Student: The target is a DUF3775 domain-containing protein from Robiginitomaculum sp.

Its sequence is: MVNMEISPDLVNAIIEHAHAFDVKEAETDPDSGSNPTDDGDLDVLQDTPGDLTGADLRAVIEALNVDQAAELVALMWIGRGEYDGQEWAHAVKRARERATGPTSRYLMGVPMLGDYLQDGLQAVLDAGVRDDA

The starting antibody Fv is: VH: EVQLQESGPSLVKPSQTLSLTCSVTGDSITNASWSWIRKFPGNKLEYMGYIDFDEFTEYHPSLKSRISITRDTSKNQYYLQLNSVTTEDTATYYCARRTGRYWGQGTSVTVSS VL: DIVLTQSPATLSVTPGDSVSLSCRASQSISNLLHWYQQKSHESPRLLIKYANQLFSGIPSRFSGSGSGTDFTLSINSVETEDFGMYFCQQTLSDIYTFGGGTKLEIK

Co-folded model of the target and the binder:
């Protein structure tokens, strides 16, 4: 049984915004010789005031409360393979402990965010199908 | 298939710095978190620390003052640096994917005068 | 610091025997306990994840049980290839710890 403060419907909405943002980022740098490392290009992420896909994604993430924001980070980590879906509670705890800046800035710097969130949600839900009984 | 291989010196003098390289093939090191583990004579395993795909590092408290784990994504390698070694650092050193699925073969390091 | 205590230190058996290896944690670690086998001159090999989940490719004669502080690795009908060292590992903390190991040896 998995306890999530963030609803799967809200996560799916965020995934849709993240996929749209990922496509925009691919179009601006579609043939990058280096996939941005986890930290190398995060400091140079550009968030222009007129960018509706980025502003939409940012607004949705920034509307999350502290618990939901930590859960969203944990979903991304699970989707990226840092934690297994069965480690949900631990991943969430670590996301809260390691939070040092805005979740939107961190997540919007992650390449393939939409795919990771989708994979993470599926992994957590698949682990939750297995009852503790 | 993911493969890991440790390389570095087999003999280091006390007070020097131990430097090891883990070469990873079959996947990008940016796709995972990576660990260093060592096995002492007498079969005791110690988890030394890890580097994640954001380059965040966390180290065993007893090593914090003298350990460093770094990576070079262009070479698909990550590294262990252990400063001020003593004979107590004599061990077999393993690199591993943090999930425990993939391990290197291990490299034996002796710290001796 | 989470300490894992494995017992017995050495277990001598004849192939075909069934055995159980114990791992006890100094505090509750839920199901975040994993089992590894290490044969002479080899790297550790993951056997069981999350106390009781058989890892891919591991023979079904291996099983795990337990939760909280007391965990057991069972080998039903030991085969000659099973002799070696067995370690438990906790992942509740992000700096993992290992038990001291149990040596499974031929009687």

Tutor: All structures and binding effects here are computer predictions, not laboratory measurements.

Student: Numbering sequentially along each chain, the first step changes heavy arginine 98 to asparagine, in CDR-H3. What happens?

Tutor: It scores far below the starting design, which remains the parent. Heavy Arg98 only grazes target Glu82 and Tyr83, yet with asparagine the antibody cannot be placed reliably. Such faint contacts don't explain the loss; perhaps arginine supports the loop's shape.

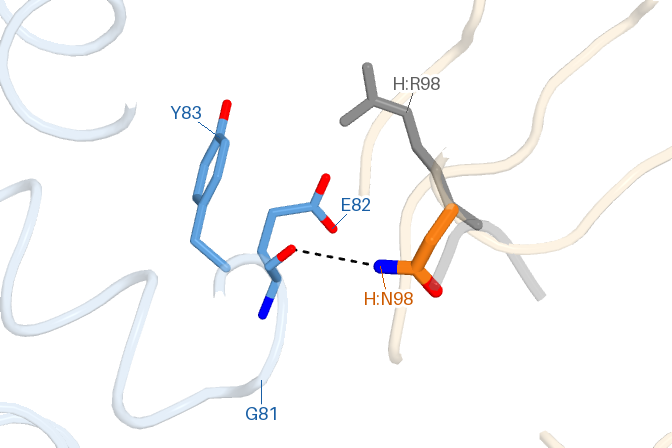
Heavy arginine 98 (gray) to asparagine (orange), with target Gly81, Glu82 and Tyr83 in blue. Dashes in these pictures mark polar contacts in a single prediction; only those that persist from model to model count as bonds in the text.

Student: And heavy tyrosine 50 to aspartate, in CDR-H2?

Tutor: That is predicted to destabilize the complex severely, so tyrosine stays. It has only marginal contact with target Arg94, but aspartate leaves the binding arrangement uncertain. The ring may brace the antibody's binding surface in a way a short, charged side chain cannot.

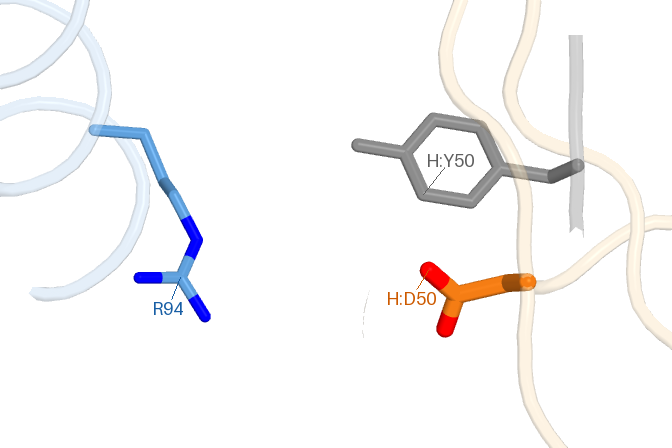
Heavy tyrosine 50 to aspartate, with target Arg94.

Student: What about heavy threonine 99 to lysine, in CDR-H3?

Tutor: The modelled interaction gets stronger, and this becomes the parent. Threonine just brushes target Gly81, whereas lysine lies against target Glu82 and forms a salt bridge with Glu87. A long, positive side chain appears to suit this acidic loop.

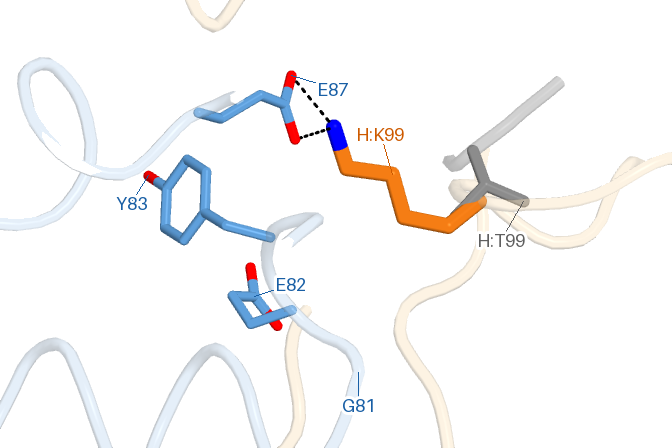
Heavy threonine 99 to lysine, with target Gly81, Glu82, Tyr83 and Glu87.

Student: How does light asparagine 31 to phenylalanine, in CDR-L1, fare?

Tutor: It scores below the parent and is dropped. Asparagine scarcely reaches target Gln86, while phenylalanine rests against it, and light Tyr50 gains a hydrogen bond to target Glu87. These gains don't account for the decline, though a hydrophobic ring may be a poor match for such polar surroundings.

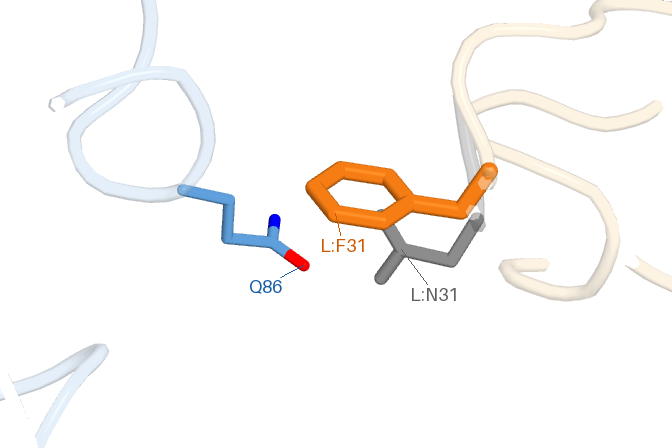
Light asparagine 31 to phenylalanine, with target Gln86.

Student: What comes of heavy phenylalanine 53 to glutamine, in CDR-H2?

Tutor: This replacement is predicted to boost binding and is carried forward. Glutamine keeps the ring's close contact with target Arg80 and Glu82. It adds hydrogen bonds to the Arg80 backbone and to Glu82, along with a backbone hydrogen bond to that glutamate. The likely advantage is that an amide can satisfy polar groups that phenylalanine merely covers. Light Tyr50 also gains a hydrogen bond to target Asp84.

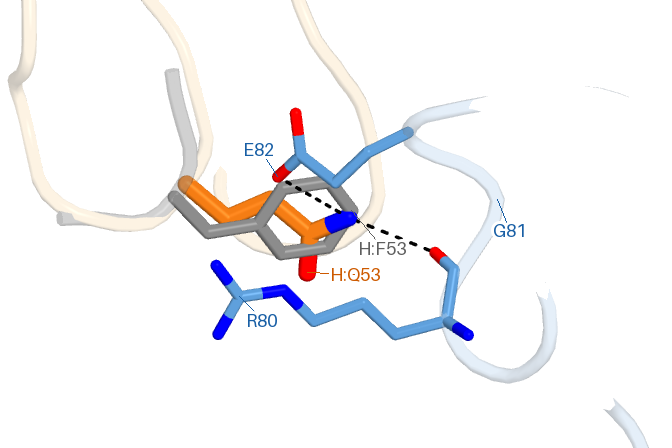
Heavy phenylalanine 53 to glutamine, with target Arg80, Gly81 and Glu82.

Student: And heavy phenylalanine 56 to tryptophan, in the same loop?

Tutor: The modelled interaction gets weaker, so phenylalanine remains. Both rings sit against target Arg98. Heavy Asp54 gains a salt bridge to that arginine, but light Asp94 loses its packing against target Tyr83. The larger ring may shift the fit across the interface.

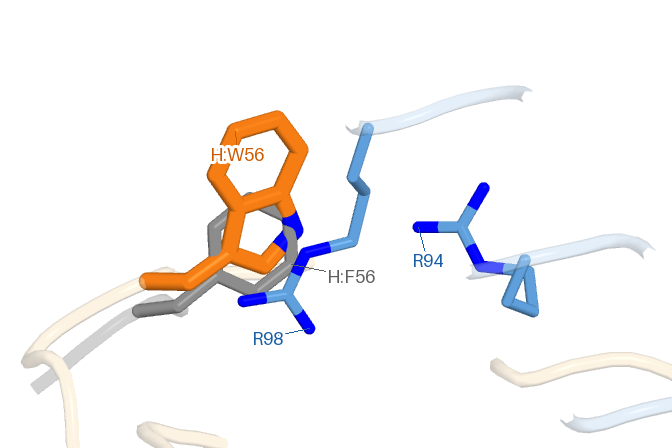
Heavy phenylalanine 56 to tryptophan, with target Arg94 and Arg98.

Student: What does heavy glutamate 58 to proline, also in CDR-H2, do?

Tutor: It is predicted to diminish binding, and the parent stands. Glutamate's salt bridge with target Arg94 disappears, and proline only skims target Arg98. That arginine gains a hydrogen bond with heavy Tyr50 and a salt bridge with light Asp94. However, light Asp94 loses its hydrogen bond to target His90 and its packing against Tyr83. The new pairings apparently fail to compensate, and proline may also constrain the backbone.

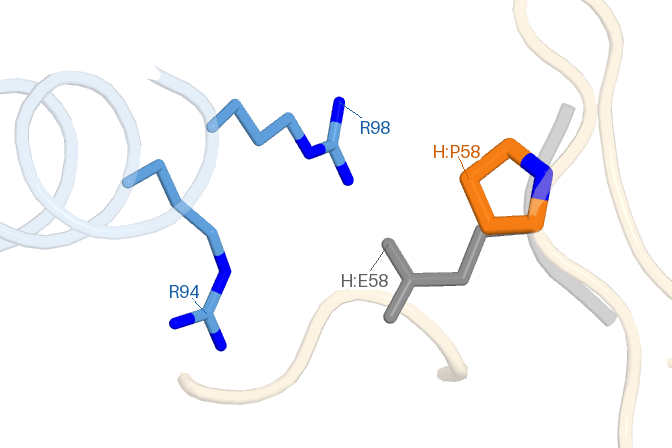
Heavy glutamate 58 to proline, with target Arg94 and Arg98.

Student: How about heavy aspartate 54 to alanine, in that loop too?

Tutor: The modelled interaction gets much weaker, so aspartate is retained. It forms a salt bridge with target Arg80 and both hydrogen-bonds to and nestles against target Tyr106. Alanine's methyl group can make neither polar link, and no dependable arrangement of the complex emerges. This suggests that heavy Asp54 is an anchor.

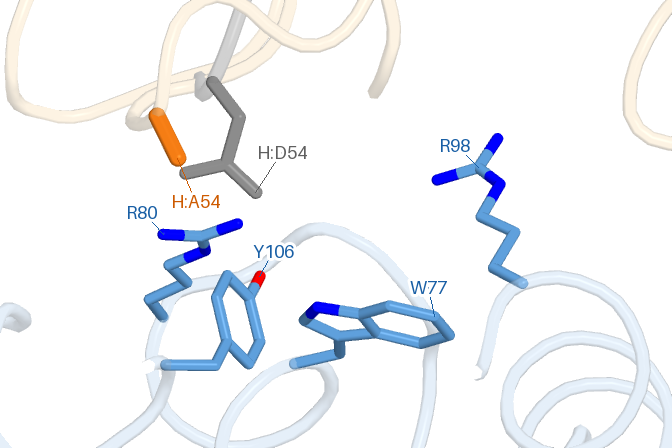
Heavy aspartate 54 to alanine, with target Trp77, Arg80, Arg98 and Tyr106.

Student: What happens with light leucine 92 to valine, in CDR-L3?

Tutor: It scores about level with the parent, which keeps leucine. A backbone hydrogen bond to target His90 gives way to a glancing contact, so that bond seems to contribute little.

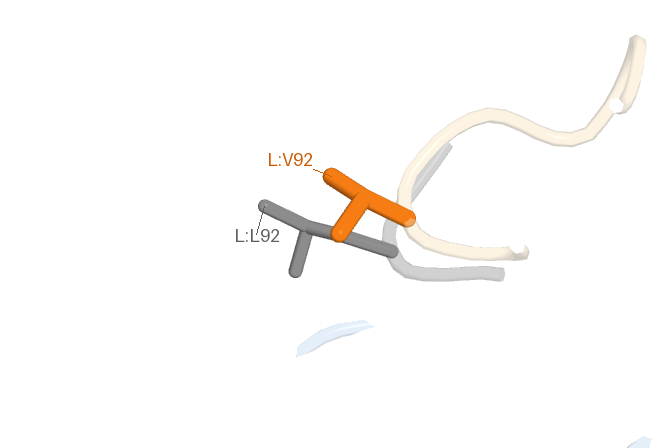
Light leucine 92 to valine, with no target residue near enough to draw.

Student: And its neighbour, light threonine 91 to serine?

Tutor: That is predicted to stabilize the complex, giving a new parent. Threonine lightly touches target Glu87, and serine is similarly faint against Glu87 and His90. The contacts offer no clear explanation. Removing a methyl group while keeping the hydroxyl may ease crowding.

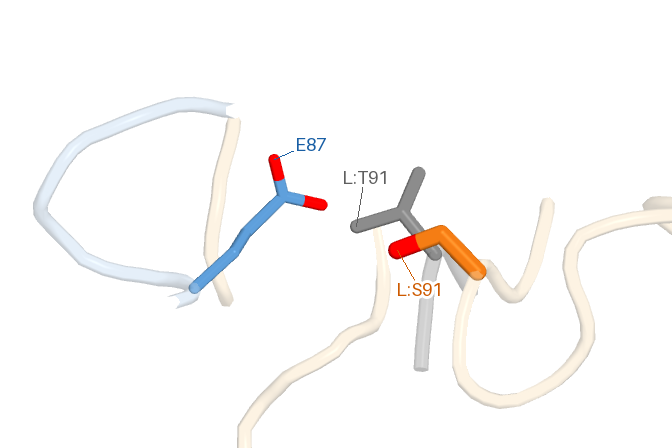
Light threonine 91 to serine, with target Glu87.

Student: What of heavy serine 33 to glycine, in CDR-H1?

Tutor: Predicted binding is essentially unchanged, and serine stays. Its hydrogen bond to target Glu82 dwindles to a slight contact with glycine, while heavy Asp54 gains a salt bridge with target Arg98. Either the hydrogen bond is dispensable or the new bridge offsets its loss.

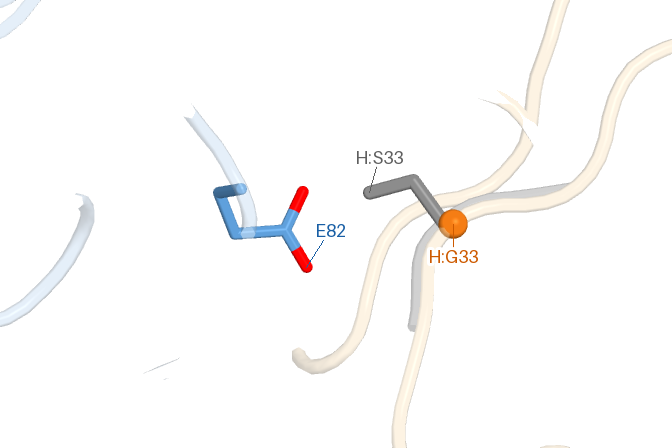
Heavy serine 33 to glycine, with target Glu82.

Student: How does light asparagine 31 to phenylalanine do on the current parent?

Tutor: It scores far below this parent and is dropped again. Asparagine now has no consistent target contact, while phenylalanine presses against target Gln86, Arg130 and Asp132. As before, more contact brings no benefit, possibly because the ring shields polar groups from water without offering them hydrogen bonds.

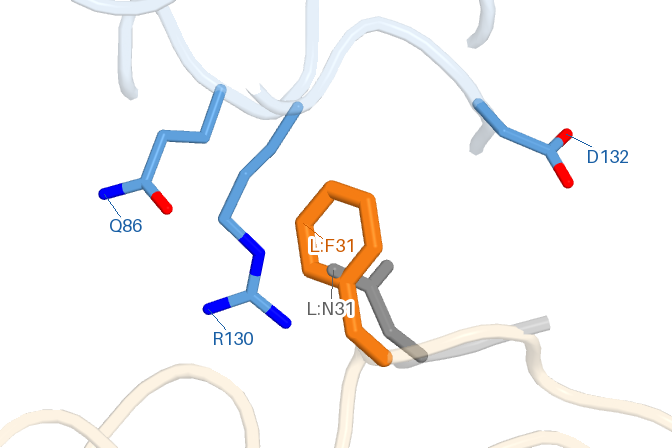
Light asparagine 31 to phenylalanine, with target Gln86, Arg130 and Asp132.

Student: And the step from light serine 91 to glutamine?

Tutor: It is predicted to destabilize the complex, so serine is kept. Where serine hardly meets target Glu87, glutamine lies against it and makes a hydrogen bond, and light Asn31 gains one to target Gln86. But light Gln53 loses its own bond to Gln86, and light Tyr50 and Asp94 lose their packing against target Glu87 and Tyr83, respectively. The longer side chain may displace its neighbours, consistent with serine also scoring above threonine.

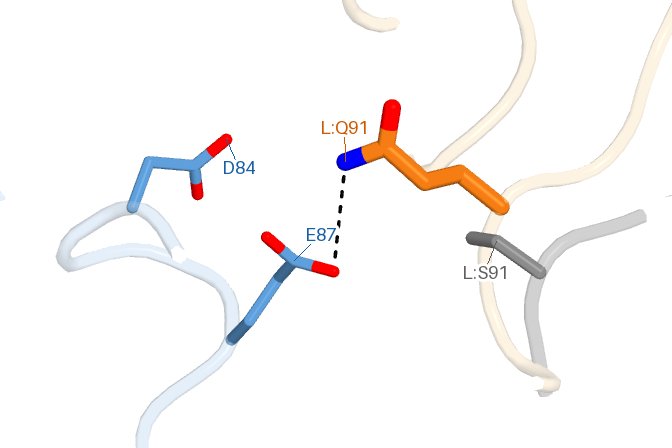
Light serine 91 to glutamine, with target Asp84 and Glu87.

Student: What about light leucine 92 to serine?

Tutor: The modelled interaction stays about the same, and the parent is unchanged. In this parent leucine only brushes target His90, while serine makes a backbone hydrogen bond to it. As with valine, neither the side chain nor that bond appears decisive.

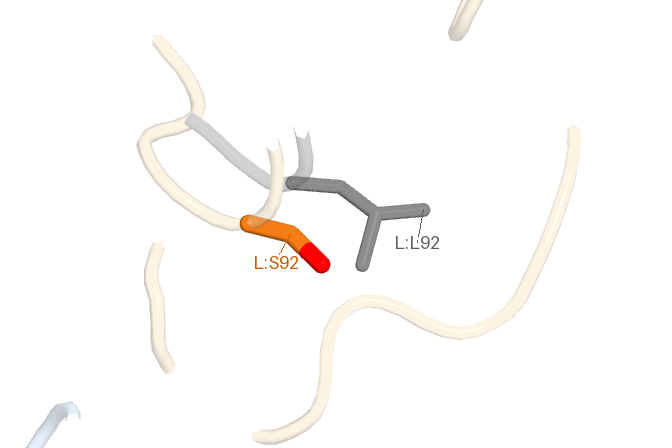
Light leucine 92 to serine, with no target residue close enough to show.

Student: Which design comes out best overall?

Tutor: The one combining heavy threonine 99 to lysine, heavy phenylalanine 53 to glutamine and light threonine 91 to serine. It scores far above the start, and its interface is predicted with confidence.

Its sequence is: VH: EVQLQESGPSLVKPSQTLSLTCSVTGDSITNASWSWIRKFPGNKLEYMGYIDQDEFTEYHPSLKSRISITRDTSKNQYYLQLNSVTTEDTATYYCARRKGRYWGQGTSVTVSS VL: DIVLTQSPATLSVTPGDSVSLSCRASQSISNLLHWYQQKSHESPRLLIKYANQLFSGIPSRFSGSGSGTDFTLSINSVETEDFGMYFCQQSLSDIYTFGGGTKLEIK

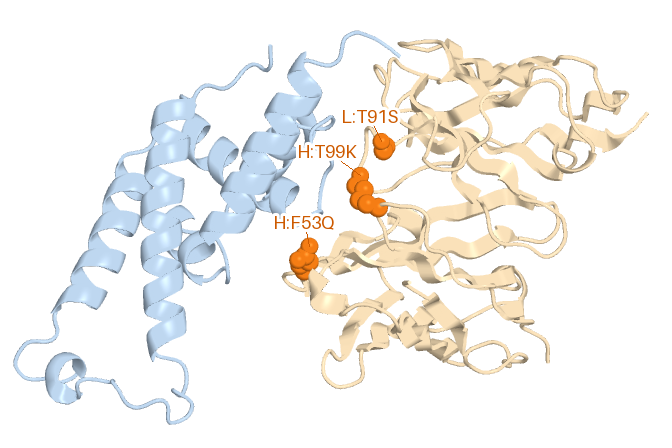
The whole final complex, with the target pale blue, the antibody pale orange and the side chains that differ from the start as orange spheres.

Student: So what does this target want from a binder?

Tutor: The predictions favor matching two differently charged surfaces. The arginines on the target's helices call for acidic partners: heavy Asp54 for Arg80, heavy Glu58 and light Asp94 for Arg94, and heavy Asp52 for Arg98. Of these, only heavy 54 and 58 are probed by replacement. Against target Arg98, heavy 56 does better with phenylalanine than tryptophan.

For the target's acidic loop, they favor positive charge and hydrogen bonding: heavy Lys99 reaching Glu87, heavy Gln53 bonding to Glu82, and light Tyr50, itself never replaced, engaging Asp84 and Glu87. Light 91 does best with a small serine, while light 92 and heavy 33 tolerate the replacements tried.

The predictions argue against removing the acids at heavy 54 and 58, placing phenylalanine at light 31, or enlarging light 91. They also favor keeping heavy Arg98 and Tyr50, which seem to matter far more than their sparse target contacts suggest.